Researcher: The target is an archaeal dUMP-forming dCTP deaminase: MHSLRPISMALSNEDIRSYMHKGLLRFEPKVGEDQLGPASVDLTLDGKFWVFKKKYAKGKKPVDLSKTGFREATEEKNGPSLTLASGGMALGITKEKIFMPDDLIGTLEGRSRFARMGLAVHVTSALVQPGSENRQVLEIVNFAPFSVTIHEGMRISQIVFEKLATKTSKPYVKYGKVARKQ

The starting design is a 72-residue minibinder: GLEGLNREDSALEREYRRFLAQILAILNNNPGLSLETQFRLVDAVAEQTEEYQRRQREIFRKYAEDILAAAQ

Predicted complex (target, then binder):
């Protein structure tokens, strides 16, 4: 017995527009037309950041992760921008809360424009779950040899969407006709 | 299933994070690197990031039915 696996299909910008018009995919705040690429939506950086506390970021002593958690190691910074030294890391968050339909999978990606300048975004799992309603936490690392300033409102990341598409499980030519002639 | 998704995604993520950690170590331990060498390291990060994203997307596609079913 043979079964066909579903094939995922990436959504074009027209597919994305259709999902948004039907209210199946929503962004809060609403995304503008200028945020739509051919098959993606740009997401913008919010002015809320989390940085490592000075004693952990500049210390030479190893941090025991069994004793030091995220809350203790970091502090929230709010502002229109954040400057990351070479090798620096921060967490950010998107302005957009994404209300995902239950038939789409989202994947967060950094934008190649910033990657080529040494700014790596989303160094952890990028899966945006079907049915989720979240802003997206961004891991931001500066690999450039110079300091980089990032600004609230920058289109720092993008999301692509995929849905399942089903091949014909019993194609007329393949199953009945061709098999018998062979 | 989702167990296979988690295994493959975690393995890919560990590989990518190891690469990033190696680049950061080179940059931090060699402050005298030429600017050209430093830009080559940036290019390597950009290339590996694109590859990581491509492979990660392939994993999500492979397990798409499981991911969607779990959301029901």
């Amino acid at each position: 017995m043979h079964s066909l696996r579903p094939i995922s299909m990436a959504l074009s910008n027209e597919d994305i527009r259709s999902y948004m018009h039907k209210g199946l995919l929503r962004f809060e705040p609403k995304v503008g037309e200028d945020q739509l690429g051919p098959a993606s939506v740009d997401l913008t950086l919010d002015g809320k950041f989390w940085v490592f506390k000075k004693k952990y970021a500049k210390g030479k002593k190893p941090v025991d992760l069994s004793k030091t958690g995220f809350r203790e190691a970091t502090e929230e910074k709010n502002g229109p921008s954040l400057t990351l030294a070479s090798g620096g890391m921060a967490l950010g968050i998107t302005k957009e809360k994404i209300f995902m339909p239950d038939d789409l999978i989202g994947t967060l990606e950094g934008r190649s424009r910033f990657a080529r300048m040494g700014l790596a975004v989303h160094v952890t799992s990028a899966l945006v779950q079907p049915g989720s309603e979240n802003r997206q936490v961004l891991e931001i690392v500066n690999f450039a040899p110079f300091s980089v300033t990032i600004h609230e409102g920058m289109r720092i990341s993008q999301i692509v969407f995929e849905k399942l598409a089903t091949k014909t499980s019993k194609p007329y030519v393949k199953y009945g006709k061709v098999a018998r002639k062979q | 299933g989702l167990e296979g998704l988690n295994r493959e995604d975690s393995a890919l993520e560990r590989e990518y994070r190891r690469f990033l950690a190696q680049i950061l170590a080179i940059l931090n331990n060699n402050p005298g690197l030429s600017l050209e060498t430093q830009f080559r390291l940036v290019d390597a990060v950009a290339e590996q990031t694109e590859e990581y994203q491509r492979r990660q997307r392939e994993i999500f596609r492979k397990y798409a039915e499981d991911i969607l079913a779990a959301a029901q």

How does it sit?

Modeller: Two helices lie against the target. The first brings Leu20, Ile23 and Leu24 onto target Phe143. The second runs from target Pro145, past Glu109, to a largely nonpolar patch around Ile105, Leu127 and Pro130. The structures, like every gain, loss or tie that follows, are computed estimates rather than measurements.

Researcher: Take Glu13Arg with Val42Ala. Glu13 rests on target Thr124, and Val42 on target Gly118.

Modeller: Predicted affinity falls. Arg13 hydrogen-bonds to the backbone of target Thr124, but Ala42 only grazes Gly118, and the first helix leaves target Val123. The smaller alanine may leave a gap, though either edit could be responsible.

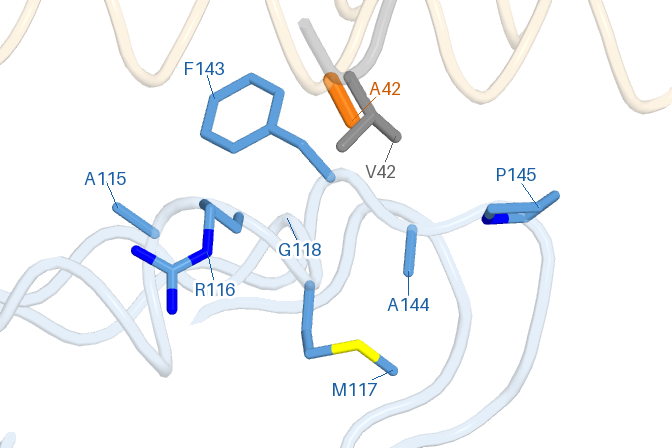
Val42Ala near target Ala115, Gly118 and Phe143, with the old side chain gray, the new one orange and target residues blue. Here and below, any dashes link polar atoms that lie close in one sampled model; only those that persist from model to model count as bonds in the text.

Researcher: What about Leu24Ser, Glu50Gly and Gln53His? Leu24 contacts target Gly87 and Phe143, Glu50 brushes Ser112, and Gln53 lies against Glu109 while hydrogen-bonding to the Gly110 backbone.

Modeller: By the model, this design is far less likely to bind, and it has no reliable placement. Lost nonpolar contact, a helix loosened by glycine or a disrupted hydrogen bond could each contribute.

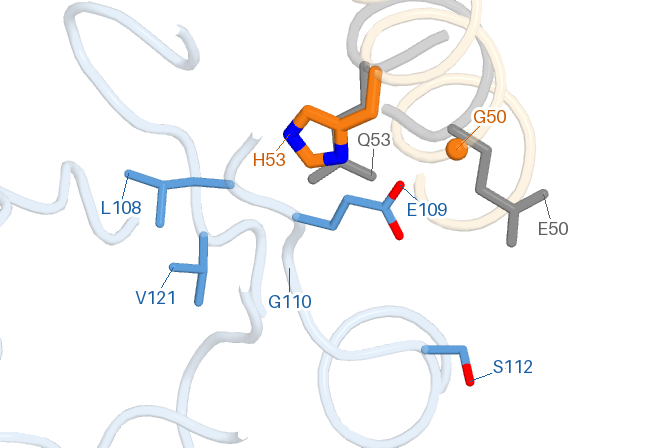
Gln53His and Glu50Gly beside target Glu109, Gly110 and Ser112.

Researcher: And Leu24Trp with Phe60Tyr? Leu24 sits as before, and Phe60 covers target Thr107, Ala126 and Leu127.

Modeller: That scores far below the starting design, with no trustworthy bound arrangement. Both edits add bulk and a polar group, which these sites may not accommodate.

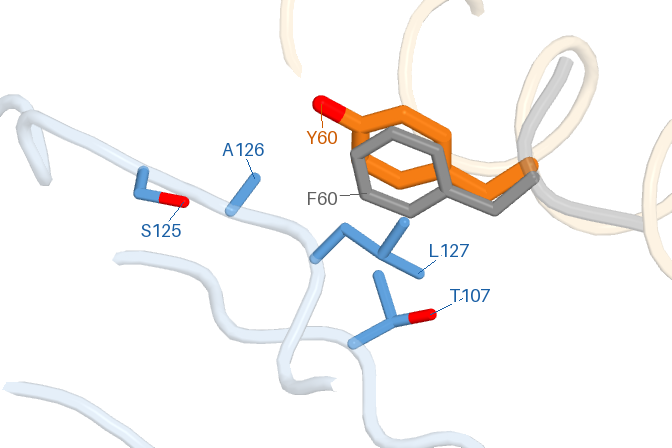
Phe60Tyr with target Thr107, Ala126 and Leu127.

Researcher: How does Gln38Asp fare? Gln38, in the second helix, leans on target Pro145.

Modeller: Predicted affinity drops sharply, and the binder's position becomes uncertain. Aspartate is short, negative and less suited to a helix, so it may cover the proline ring poorly. One small contact hardly explains so large a loss, though.

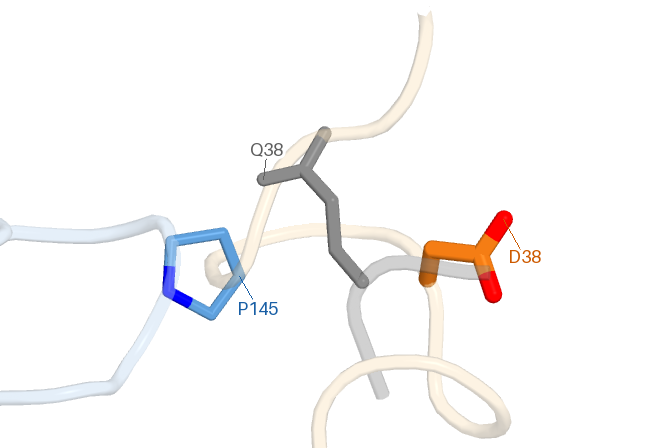
Gln38Asp by target Pro145, with the variant laid onto the earlier design's pose.

Researcher: Consider Glu65Pro. Glu65, near the binder's C-terminus, touches target Pro6 and Leu164.

Modeller: This is expected to be a stronger binder, and it becomes the working design. Pro65 keeps the Leu164 contact, and binder Glu50 gains a salt bridge to target Arg116. Binder Tyr16 moves onto target His122 as the first helix leaves Val123. Proline often disrupts helices, but here it may steady a useful bend while offering a nonpolar ring to the leucine.

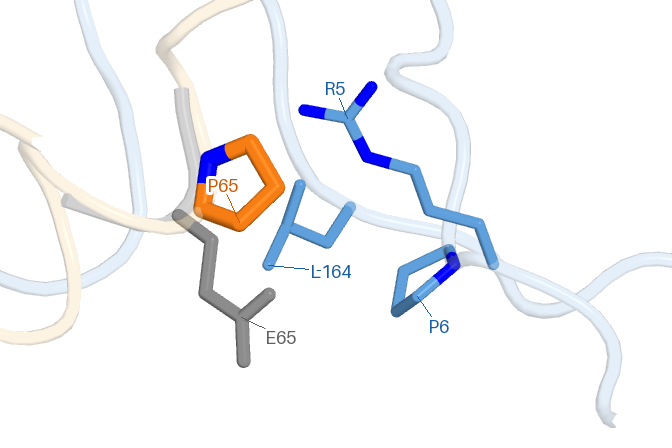
Glu65Pro near target Arg5, Pro6 and Leu164.

Researcher: What do Leu20Met and Thr49Met do? Leu20 lies on target Phe143, while Thr49 scarcely reaches target Ala120.

Modeller: Predicted affinity rises, so both enter the working design. Met20 stays on Phe143, Met49 settles against target Ala115 and Ala120, and binder Arg57 adds a salt bridge to target Glu162. A long, flexible side chain plausibly fills space that threonine leaves beside those alanines, but the two edits share the credit.

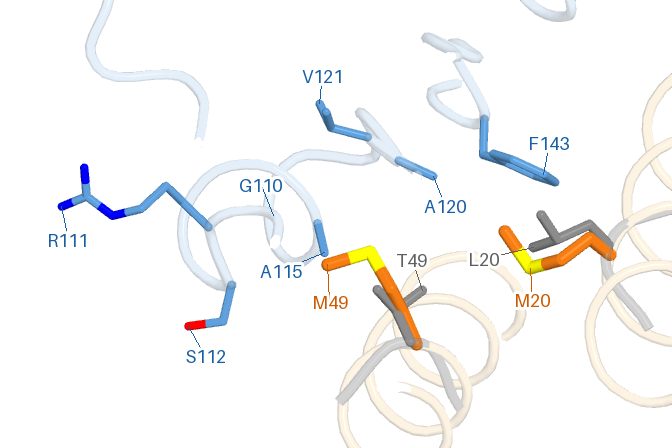
Thr49Met and Leu20Met among target Ala115, Ala120 and Phe143.

Researcher: What of Gln38Lys? In the working design, Gln38 only skims target Pro145.

Modeller: It scores about level and is not adopted. Lys38 skims the proline too, and binder Leu24 loses touch with target Gly87. Since lysine is tolerated and aspartate is not, length or the absence of negative charge may matter here.

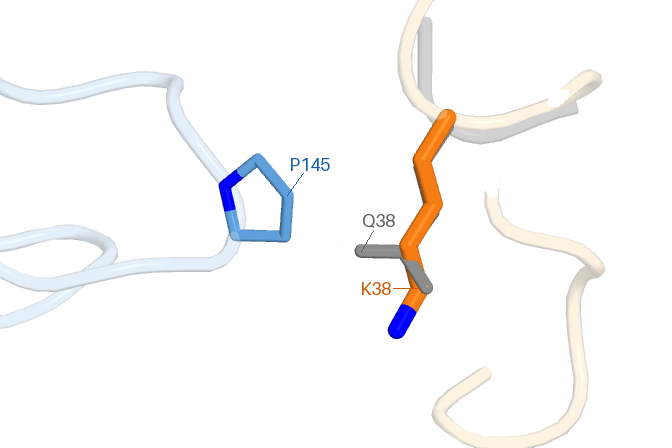
Gln38Lys beside target Pro145.

Researcher: Suppose we combine Glu13Asp, Ala25Gly and Phe60Val. Glu13 now grazes target His122, Ala25 has no lasting contact, and Phe60 spans target Thr107, Ala126 and Leu127.

Modeller: The model expects a weaker binder. Asp13 hydrogen-bonds to His122 and Gly25 stays clear of the target, but Val60 hardly reaches target Ile105, Thr107 and Leu127. Losing the broad aromatic ring is a likely cost, and glycine may also destabilize the first helix.

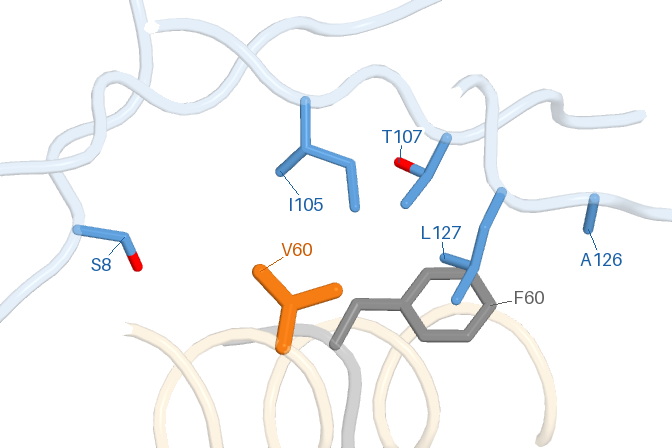
Phe60Val with target Ile105, Thr107, Ala126 and Leu127.

Researcher: And Glu13Asp with Met20Leu, where Glu13 brushes target His122 and Met20 rests on Phe143?

Modeller: That scores below the working design. Asp13 again bonds to His122 and Leu20 retains Phe143, but binder Met49 slips off target Ala120, and Leu24 off Gly87. Methionine at 20 may help its neighbours settle, although Asp13 could equally be the cause.

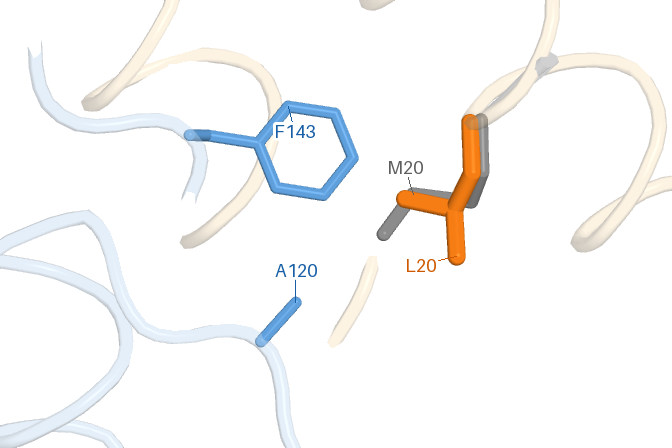
Met20Leu near target Ala120 and Phe143.

Researcher: How about Glu47Asp with Ile67Asn? Glu47 just reaches target Arg116, and Ile67 nestles among target Ile105, Leu127 and Pro130.

Modeller: Binding becomes much less likely by the model, which finds no dependable pose. I suspect the polar asparagine, since it would give up water to enter a nonpolar patch, but the pair leaves that unproven.

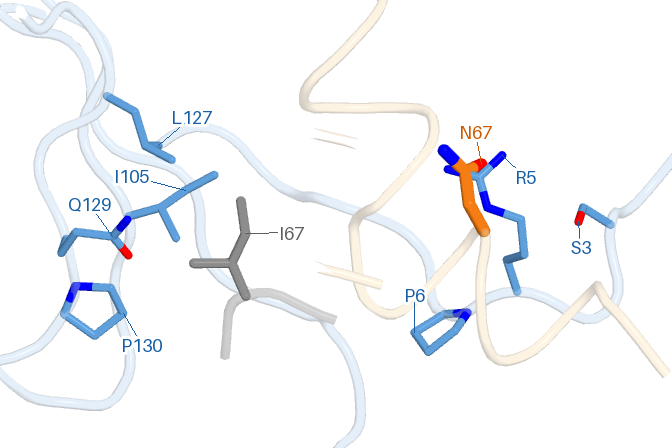
Ile67Asn near target Ile105, Leu127 and Pro130, with the variant laid onto the earlier design's pose.

Researcher: Take Ile23Thr, Asn28Gln and Gln56Arg. Ile23 contacts target Phe143, while Asn28 and Gln56 lightly touch target Gly87 and Ala126, respectively.

Modeller: Predicted affinity goes up, and all three carry forward. Thr23 keeps Phe143, and Gln28 grazes target Ser86 and Gly87. Arg56 lies against Ala126 and hydrogen-bonds to the backbone of target Val123, while binder Arg57 gives up its bridge to Glu162. Arginine's reach into that loop is a plausible source of the gain, though it is not isolated.

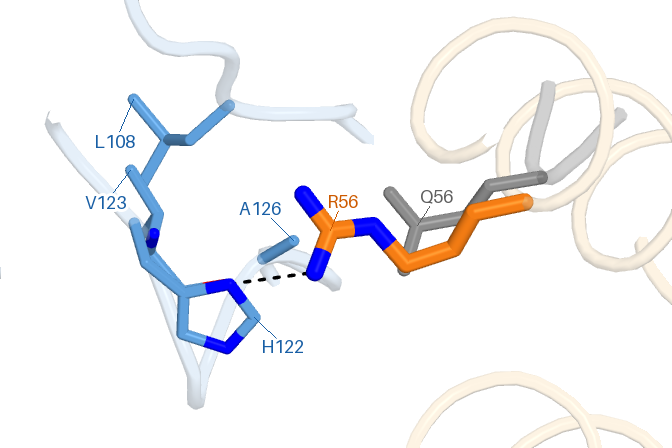
Gln56Arg beside target His122, Val123 and Ala126.

Researcher: What happens with Gln53Val alone? Gln53 has its contact with target Glu109 and its hydrogen bond to the Gly110 backbone.

Modeller: Expected affinity falls steeply. Val53 still touches Glu109, but its side chain cannot make the hydrogen bond, and binder Ala64 loses target Ile105. This suggests that glutamine's amide is an anchor, consistent with the earlier design containing His53.

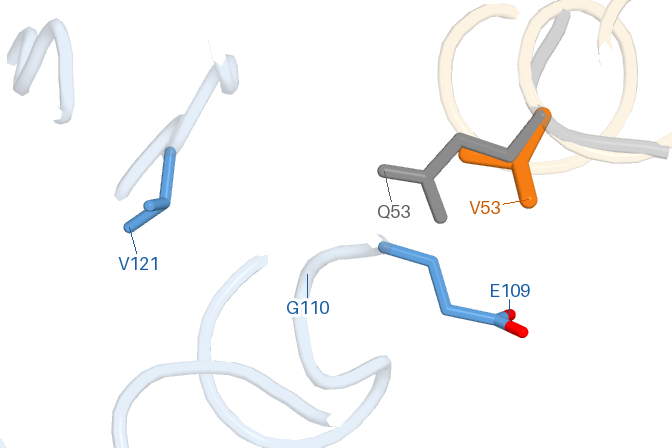
Gln53Val with target Glu109, Gly110 and Val121.

Researcher: Now pair Glu47Asp with Phe60Val. Glu47 is at the edge of target Arg116, and Phe60 lies over Thr107, Ala126 and Leu127.

Modeller: The design scores below the working one, even though binder Asp47 and Asp43 both form salt bridges to Arg116. Val60 contacts target Ile105 and Leu127, but binder Arg57 comes away from target Thr107 and Val160. The added charge pairs probably cannot make up for the missing ring.

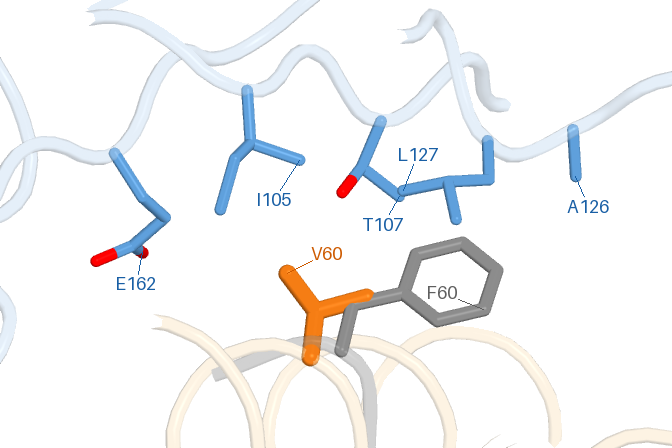
Phe60Val among target Ile105, Thr107, Ala126 and Leu127.

Researcher: And Met20Phe with Ile67Leu? Met20 meets target Phe143, and Ile67 meets target Ile105, Leu127 and Pro130.

Modeller: A much weaker binder is predicted. Phe20 spreads over target Ala120, Val141 and Phe143, while Leu67 misses Pro130. Binder Thr23, Phe39 and Val42 also lose contacts around the target's Phe143 region. The ring may crowd its neighbours, or leucine may be the wrong shape; greasiness alone does not seem enough.

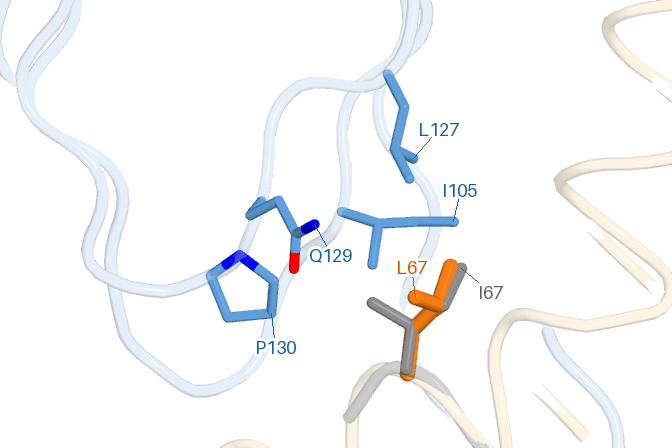
Ile67Leu near target Ile105, Leu127 and Pro130.

Researcher: What about Leu5Phe with Gln38Lys? Leu5, in the first helix, grazes target Leu127, and Gln38 grazes target Pro145.

Modeller: Predicted affinity is essentially unchanged, so the working design stands. Both new side chains sit more firmly on those partners, but binder Ile67 loses target Pro130. The gains and loss may cancel.

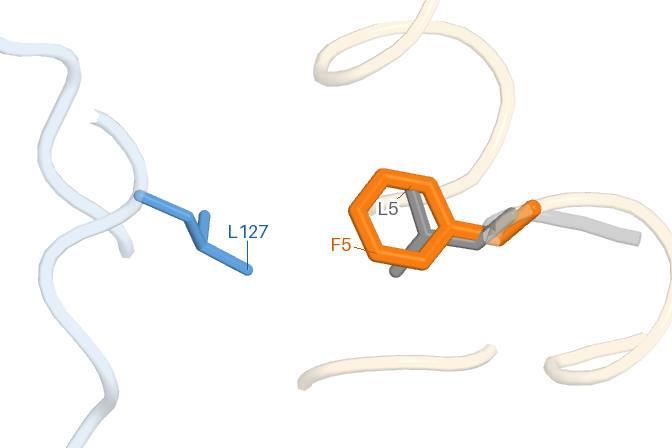
Leu5Phe beside target Leu127.

Researcher: How does Gln28Glu do? Gln28 makes glancing contact with target Ser86 and Gly87.

Modeller: By the model, it is less likely to bind. Glu28 holds no steady contact. A carboxylate may prefer water to this uncharged spot, though such faint contacts explain little.

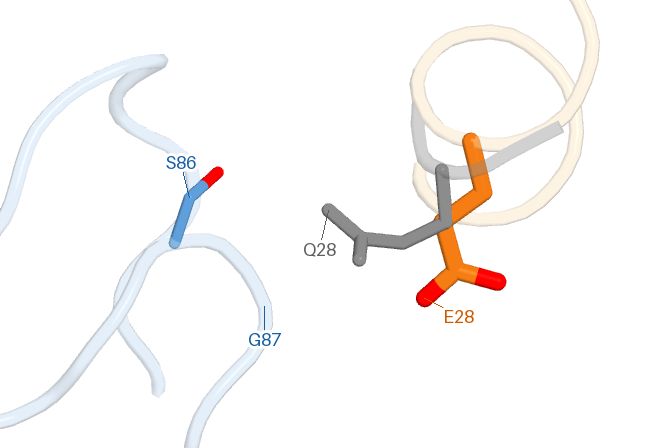
Gln28Glu near target Ser86 and Gly87.

Researcher: And Glu47Tyr, given Glu47's light contact with target Arg116?

Modeller: Predicted affinity declines. Tyr47 finds no lasting partner, and binder Val42 loses target Phe143. Removing a negative charge near the arginine may cost some attraction, with the ring offering nothing in return.

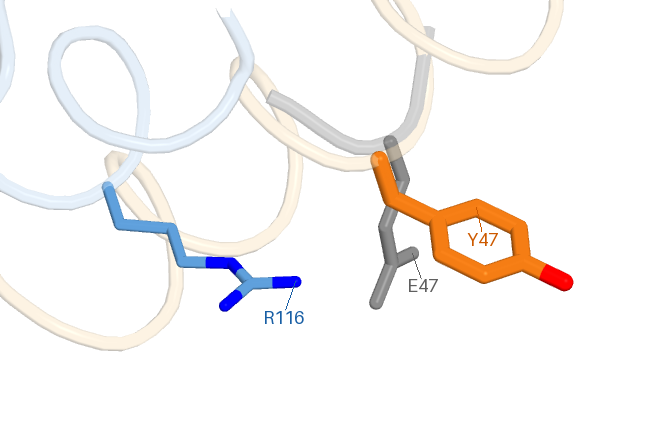
Glu47Tyr beside target Arg116.

Researcher: Which design is best overall?

Modeller: The one carrying Leu20Met, Ile23Thr, Asn28Gln, Thr49Met, Gln56Arg and Glu65Pro. It scores far above the start, and its predicted interface is confident: GLEGLNREDSALEREYRRFMAQTLAILQNNPGLSLETQFRLVDAVAEQMEEYQRRRREIFRKYAPDILAAAQ

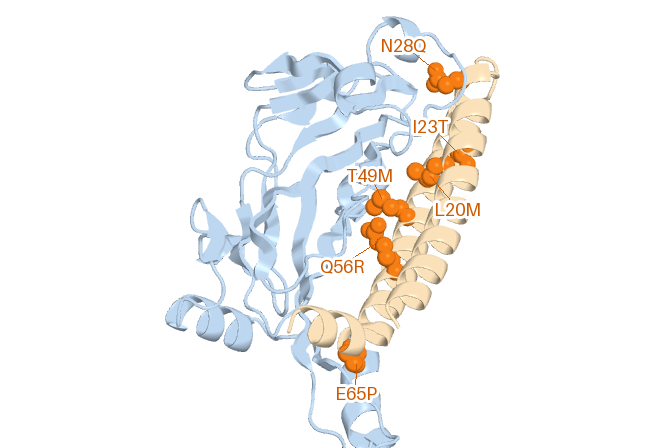
The whole final complex, with the target pale blue, the binder pale orange and side chains that differ from the start as orange spheres.

Researcher: So what does this target want from a binder?

Modeller: The predictions favor two closely fitted, mostly nonpolar patches with polar anchors between them. At one end, binder Met20, Thr23, Leu24, Leu27, Val42 and Val45 surround target Phe143, with Phe39 on Pro145 and Phe146, and Met49 on Ala115. At the other, binder Phe60, Ile67 and Leu68 cover the surface around target Ile105, Leu127 and Pro130, with Pro65 against Leu164.

Between them, the best design has long polar side chains: Gln53 and Arg56 bond to the target's backbone, while Glu50, Arg57 and Arg61 pair with target Arg116, Glu109 and Glu162, respectively.

Single edits support proline at 65 and argue against valine at 53, aspartate at 38, glutamate at 28 and tyrosine at 47. Combined edits suggest, less firmly, keeping phenylalanine at 60 and isoleucine at 67, avoiding bulky rings at 20 and 24, and not trading a snug nonpolar fit for extra salt bridges.